# Nanobody edits against an *Acinetobacter* CdiI immunity protein domain

The target is a CdiI immunity protein domain-containing protein from *Acinetobacter*.

Target sequence: MDTYLDKYGYLIGFFLGYLDILESNQDILNYFQKNSDEIHICIDEIAKLLNDNLLDWEIFSEEANIYFQSKTDFINFFNWLKAELIKISL

Starting nanobody, numbered sequentially along the chain: QVQLQESGGGLVQAGGSLRLSCAASGSSISTYLAGWYRQAPGKQREFVAISGVDFPLYAGSVKGRFTISRDNAKNTVYLQMNSLEPEDTAVYYCNVDDGSTDYWGQGTQVTVSA

Everything below, the structures as well as the effects of the edits, is computed by predicting each complex and judging its modelled interface; nothing here has been measured.

## CDR2 and the edge of CDR3

The first mutant carries I50L and L57R, both in CDR2. The predicted effect is strongly negative, and the starting design stays the current lead. In that lead, I50 packs against the target's N25 and I28, while L57 sits against I66, F68 and F77. With both edits in place, the model no longer settles on a reliable placement for the binder, so there are no new contacts to read. A likely reason is that L57R puts a positive charge where a greasy side chain had faced greasy residues, but the pair was not split, so I50L may share the blame.

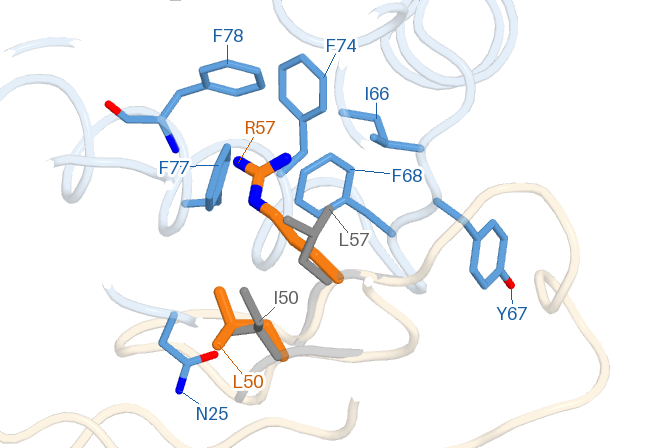
The edits I50L and L57R laid onto the earlier design's pose, with the old side chains in gray, the new ones in orange and target residues including N25, I66, F68 and F77 in blue. Dashes in these pictures mark polar contacts in a single prediction; only those that persist from model to model count as bonds in the text.

Next come L57I in CDR2 and D102N in CDR3. The modelled interface neither improves nor deteriorates to any real degree, and the current lead is kept. I57 touches the same three residues as L57 did: I66, F68 and F77. At the other site, D102 hydrogen-bonds to the target's S24 and packs on Q26; N102 keeps both contacts and adds a hydrogen bond to Q26. Both swaps are conservative, one greasy side chain for another and one small polar group for another, which probably explains the flat result.

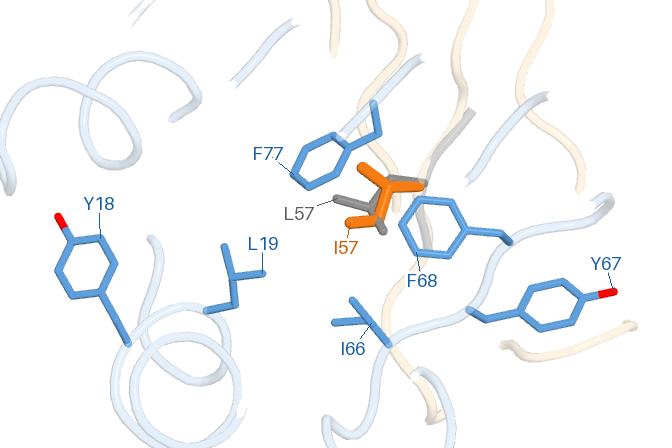
The edit L57I beside the target's I66, F68 and F77.

## CDR1 and its neighbors around N25

This mutant combines G35N, at the end of CDR1, with A59D, late in CDR2. It is expected to be a much weaker binder, so the current lead stands. Before the edits, both positions make only slight contact: G35 with the target's N25, A59 with N65 and Y67. Afterward, the binder has no dependable predicted position. Both edits replace a very small residue with a larger polar one, and A59D also adds a charge, so crowding is a fair guess. Which edit does the harm cannot be told.

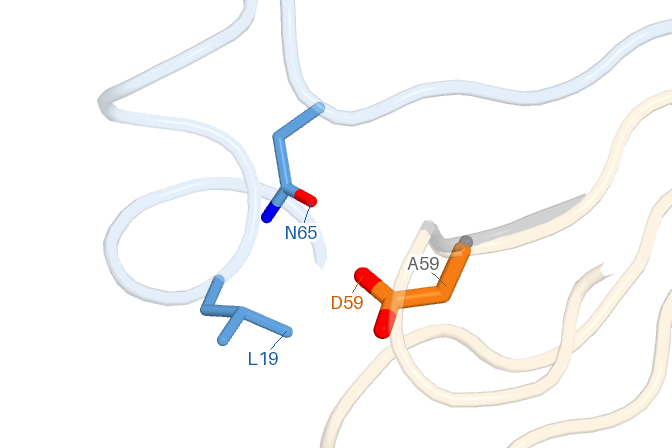
The edit A59D laid onto the earlier design's pose, near the target's L19 and N65.

L33Q in CDR1 and S100L in CDR3 are tried together. The modelled interface deteriorates badly, and neither edit is carried forward. L33 matters in two ways in the lead: its backbone hydrogen-bonds to N25, and its side chain packs on N25 and W80. S100 contributes a backbone hydrogen bond to Q26. The prediction for the double mutant gives no trustworthy pose. Glutamine is polar where leucine was greasy, which may suit the W80 side poorly, though S100L could be just as responsible.

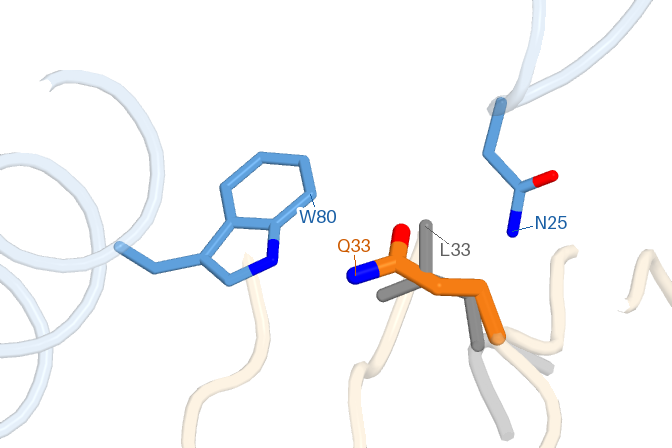
The edit L33Q beside the target's N25 and W80.

## The CDR2 tip, with CDR1 beside it

Two neighbors at the tip of CDR2 change here: F55A and P56R. The predicted effect is negative, plainly so, and the lead does not move. F55 packs on N76, F77 and W80 of a target helix; A55 still reaches N76 and F77 but loses W80. P56 packs on D73, and R56 keeps that contact while adding a salt bridge to the same residue. Farther away, the S100 backbone loses its hydrogen bond to Q26. It seems that the new charge pairing does not make up for the lost aromatic surface, although the two edits were never separated.

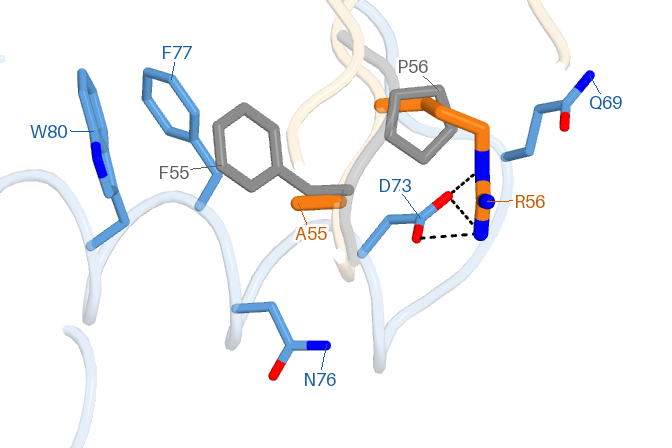
The edits F55A and P56R beside the target's D73, N76, F77 and W80.

L33D changes CDR1 alone. The mutant is expected to be a far weaker binder, and the current lead is unchanged. L33 had packed on N25 and W80 while its backbone bonded to N25; with aspartate there, the model finds no placement it can stand behind. Because this is a single edit, the loss belongs to position 33. A negative charge in place of a greasy side chain next to W80 is the probable cause.

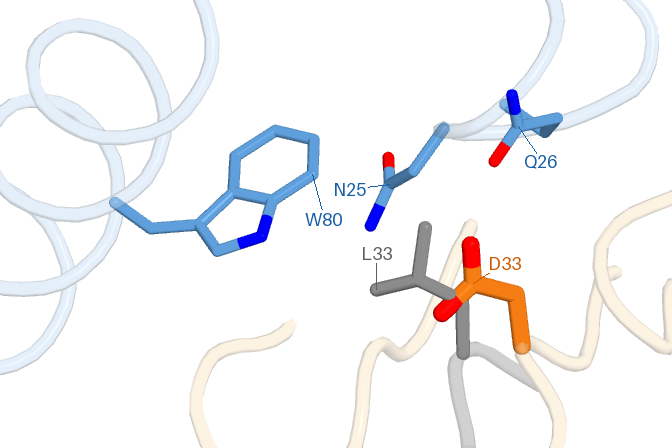
The edit L33D beside the target's N25, Q26 and W80.

With L57Y, CDR2 gets an aromatic ring in place of leucine. The modelled interface deteriorates sharply, and L57 stays. The contact list hardly shows why: Y57 still packs on I66, F68 and F77, and the only recorded loss is the packing of neighboring D54 on N76. Tyrosine is bulkier than leucine and carries a hydroxyl, so it may fit this greasy patch less well, but the contacts alone do not account for so large a drop.

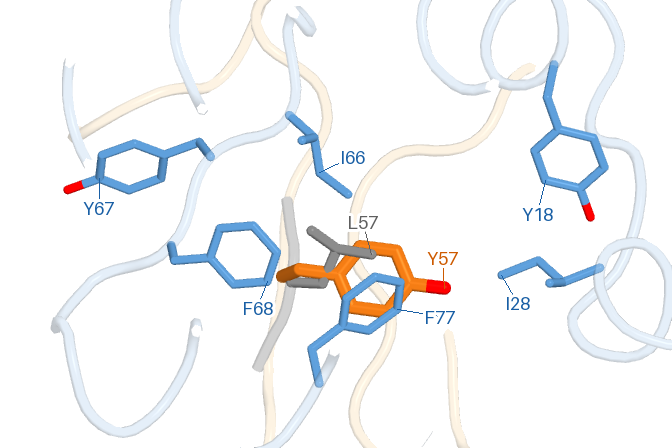
The edit L57Y beside the target's I66, F68 and F77.

F55W swaps one aromatic residue for a larger one at the CDR2 tip. This time the predicted effect is positive, and the F55W design becomes the current lead. W55 packs on the same helix residues as F55 did: N76, F77 and W80. No new partner appears, so the gain probably comes from the broader aromatic surface resting on the same neighbors.

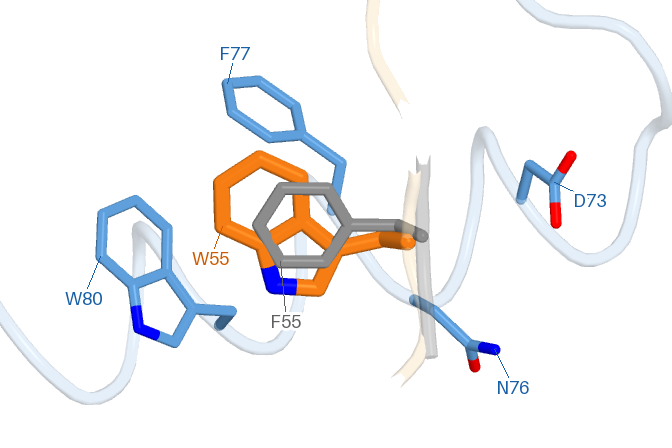
The edit F55W beside the target's D73, N76, F77 and W80.

On the new lead, I50Y is tried in CDR2. It is expected to bind much more weakly, and I50 is retained. In this lead I50 packs on the target's N25; once tyrosine is there, no pose can be trusted. Tyrosine is larger and more polar than isoleucine, and there may simply not be room for it.

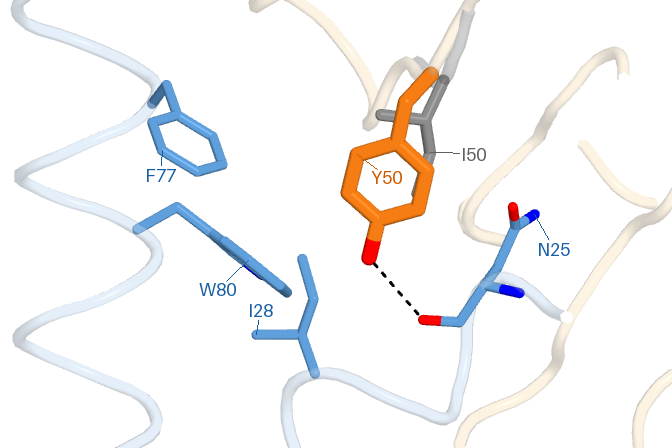
The edit I50Y beside the target's N25, I28, F77 and W80.

G52L adds a side chain to CDR2 where glycine has none. The modelled interface becomes far worse, and the edit is dropped. G52 has no steady contact with the target, whereas L52 packs on F77 and W80, which looks like a gain at first. W55 also picks up D73. But D54 loses both its backbone hydrogen bond to N76 and its packing there, and P56 comes off D73. The added bulk probably disturbs the neighboring residues of the loop, costing more than the new greasy contacts bring.

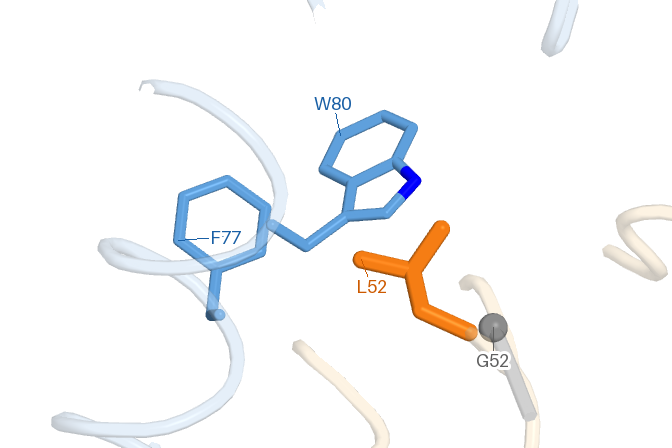
The edit G52L beside the target's F77 and W80.

## CDR1 and CDR3 around N25

A34S in CDR1 is paired with N95D in CDR3. The prediction is essentially level with the current lead, which remains in place. A34 only brushes N25, and S34 does the same. N95 is much busier: it packs on S24 and N25, its backbone bonds to N25, and its side chain bonds to both the backbone and the side chain of N25. D95 keeps the backbone bond, the bond to N25's backbone and the packing on N25, but loses the rest. Aspartate is close to asparagine in size, which may be why so much survives.

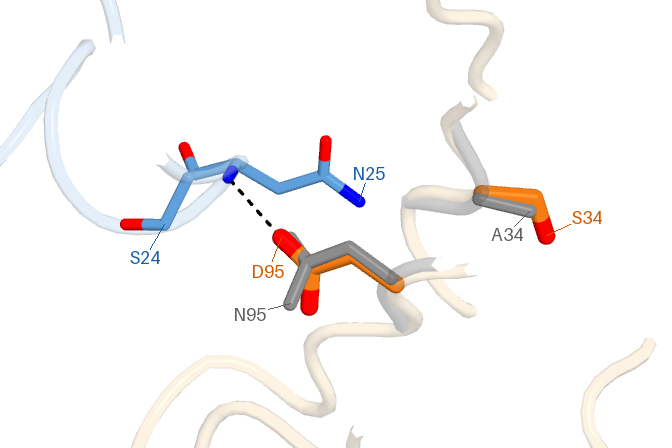
The edits A34S and N95D beside the target's S24 and N25.

S28D places a negative charge in CDR1, away from the target. The mutant is predicted to bind about as well as the current lead, so it is not adopted. Neither S28 nor D28 has a steady target contact. The one recorded change is elsewhere: the side chain of framework residue R45 gains a hydrogen bond to the backbone of E23. With position 28 off the interface, a flat result is unsurprising.

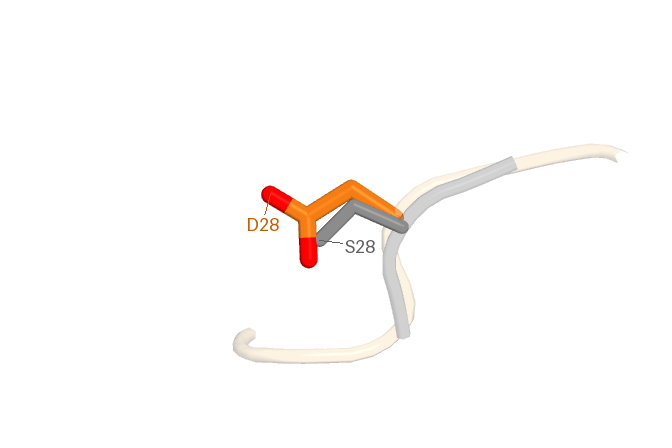
The edit S28D, with no target residue close enough to be drawn.

N95R returns to the busy CDR3 position, now as a single edit. The predicted effect is strongly negative, and N95 stays. All the contacts N95 makes with S24 and N25 are in doubt here, because the model offers no reliable pose. Arginine is much longer than asparagine and positively charged; either property could be what this close-packed spot rejects.

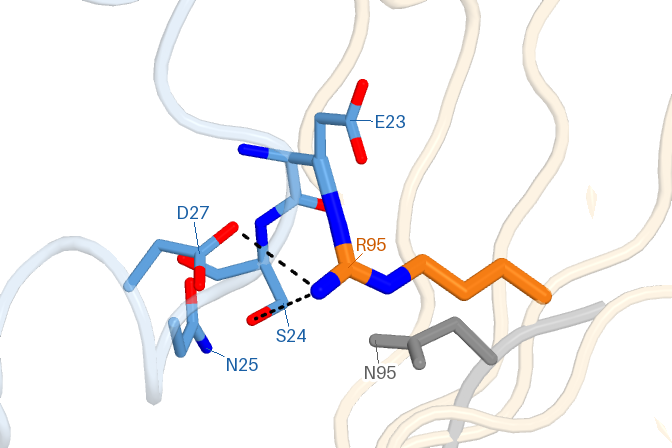
The edit N95R beside the target's E23, S24, N25 and D27.

L33Y and A34L are adjacent edits in CDR1. The modelled interface holds level, and the current lead is kept. Y33 preserves the backbone hydrogen bond to N25 and still packs on W80, now with an added side-chain hydrogen bond to W80, but its packing on N25 is gone. L34 only grazes N25, as A34 did. R45 gains a bond to the backbone of E23, while N95 loses its packing on S24. Tyrosine offers both a ring and a polar group beside W80, so gains and losses may roughly cancel.

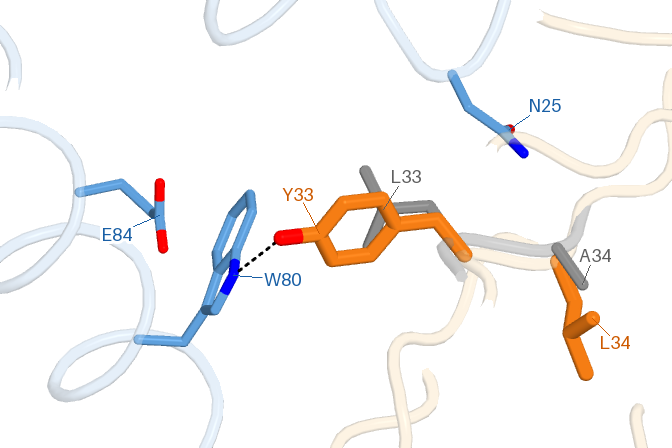
The edits L33Y and A34L beside the target's N25 and W80.

## Across the three loops

W55N in CDR2 comes with V96L in CDR3. The predicted effect is neutral, and W55 stays in the lead. N55 keeps N76 and F77 but loses W80, and D54 no longer packs on N76. V96 and L96 both touch N25 only lightly. Given those losses, a drop would be easier to explain than a level result; the contacts do not settle it, and V96L may be compensating.

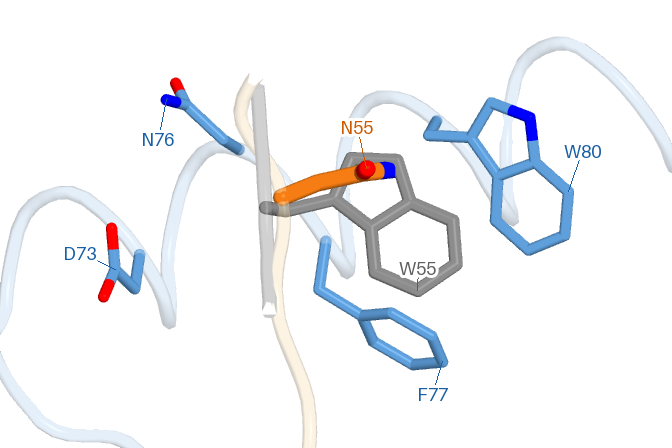
The edit W55N beside the target's D73, N76, F77 and W80.

L33W puts the largest aromatic side chain into CDR1. It is expected to be a much weaker binder, and L33 is kept. W33 still packs on N25 and W80, but the backbone hydrogen bond to N25 disappears. D54 loses its packing on N76, and N95 its packing on S24 and N25. Tryptophan is probably too bulky here, pushing neighboring contacts away.

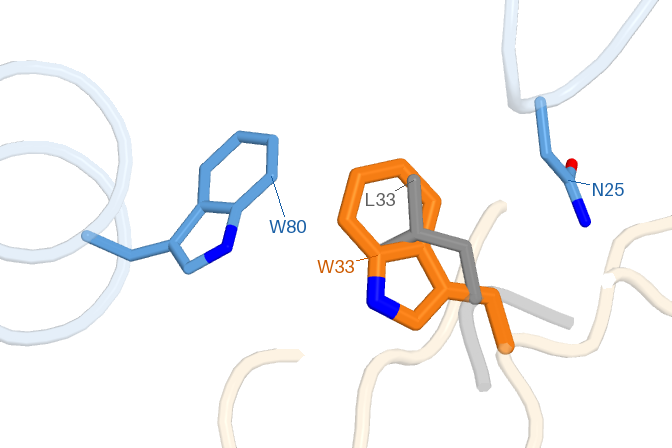
The edit L33W beside the target's N25 and W80.

Y58E replaces an aromatic residue late in CDR2 with a charged one. The modelled interface collapses, and the lead is unchanged. Y58 shares a backbone-to-backbone hydrogen bond with the target's Y67, and its side chain packs on Y67 and Q69. With E58, no pose is dependable. Glutamate has no ring to lay against Y67 and brings a charge, which likely explains the loss.

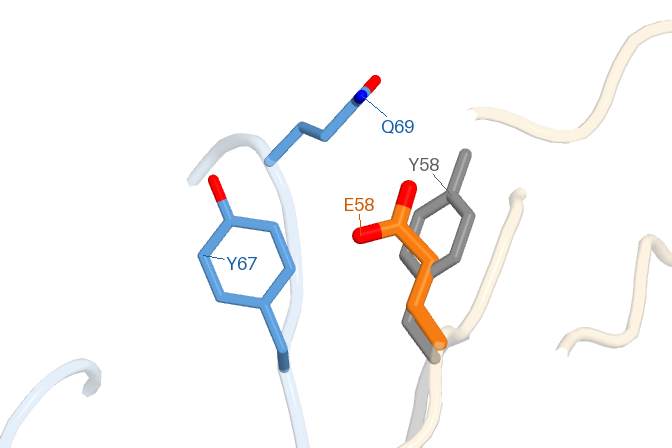
The edit Y58E laid onto the earlier design's pose, near the target's Y67 and Q69.

S28D appears again, now with P56S in CDR2. The modelled interface improves, and both edits are carried into the current lead. D28 still has no steady contact. P56 had packed on D73; S56 only skims Y67, F68 and D73, while W55 gains packing on D73. Since S28D alone was neutral on the same background, the gain seems to depend on P56S, perhaps because a smaller side chain leaves W55 more room.

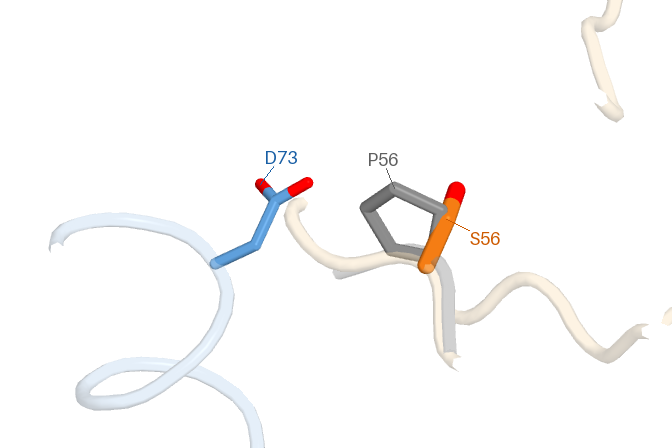
The edit P56S beside the target's D73.

Y32W in CDR1 and T101N in CDR3 are tested on that design. The predicted effect is nil, and neither is kept. Position 32 has no steady target contact with either residue, and position 101 only lightly touches Q26 before and after. Edits at the margin of the interface have little to act on.

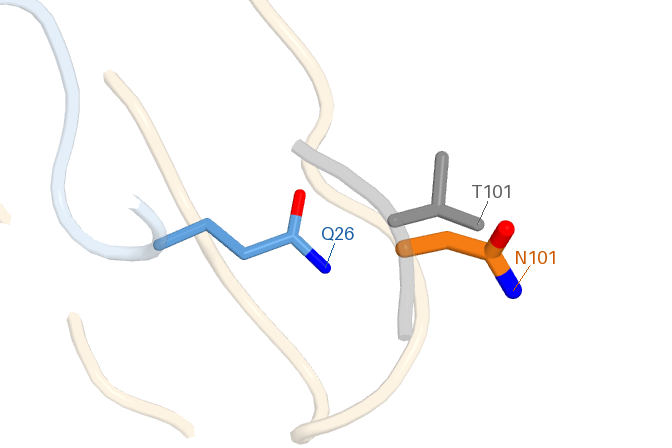
The edit T101N beside the target's Q26.

The overall best is therefore the starting nanobody with S28D, F55W and P56S, predicted to be a far stronger binder than the start: QVQLQESGGGLVQAGGSLRLSCAASGSDISTYLAGWYRQAPGKQREFVAISGVDWSLYAGSVKGRFTISRDNAKNTVYLQMNSLEPEDTAVYYCNVDDGSTDYWGQGTQVTVSA

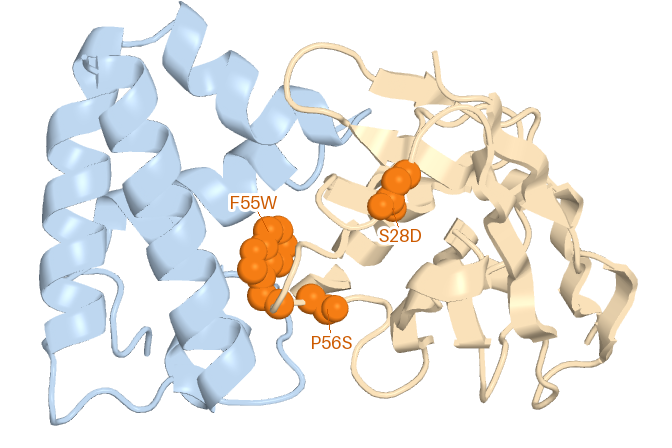
The whole final complex, with the target in pale blue, the binder in pale orange and the side chains that differ from the start as orange spheres.

## What this target wants from a binder

The predictions favor a greasy CDR2 face with a broad aromatic tip. Position 57 wants leucine or something close to it against I66, F68 and F77; isoleucine holds level alongside D102N, while tyrosine fails. Position 55 does best with tryptophan over N76, F77 and W80, though asparagine's level result beside V96L keeps that lesson tentative. A small serine at 56 looks helpful next to it, and glycine at 52 should stay bare.

Around N25, leucine at 33 and asparagine at 95 are the safest choices. Tyrosine at 33 and aspartate at 95 are tolerated in paired mutants, but aspartate or tryptophan at 33 and arginine at 95 are not. Isoleucine at 50 should not become tyrosine, and tyrosine at 58 should not become glutamate.

The things to avoid, then, are charge or extra bulk in the tightly packed center. Edits that barely meet the target, such as those at 28, 32 and 101, change little in these predictions.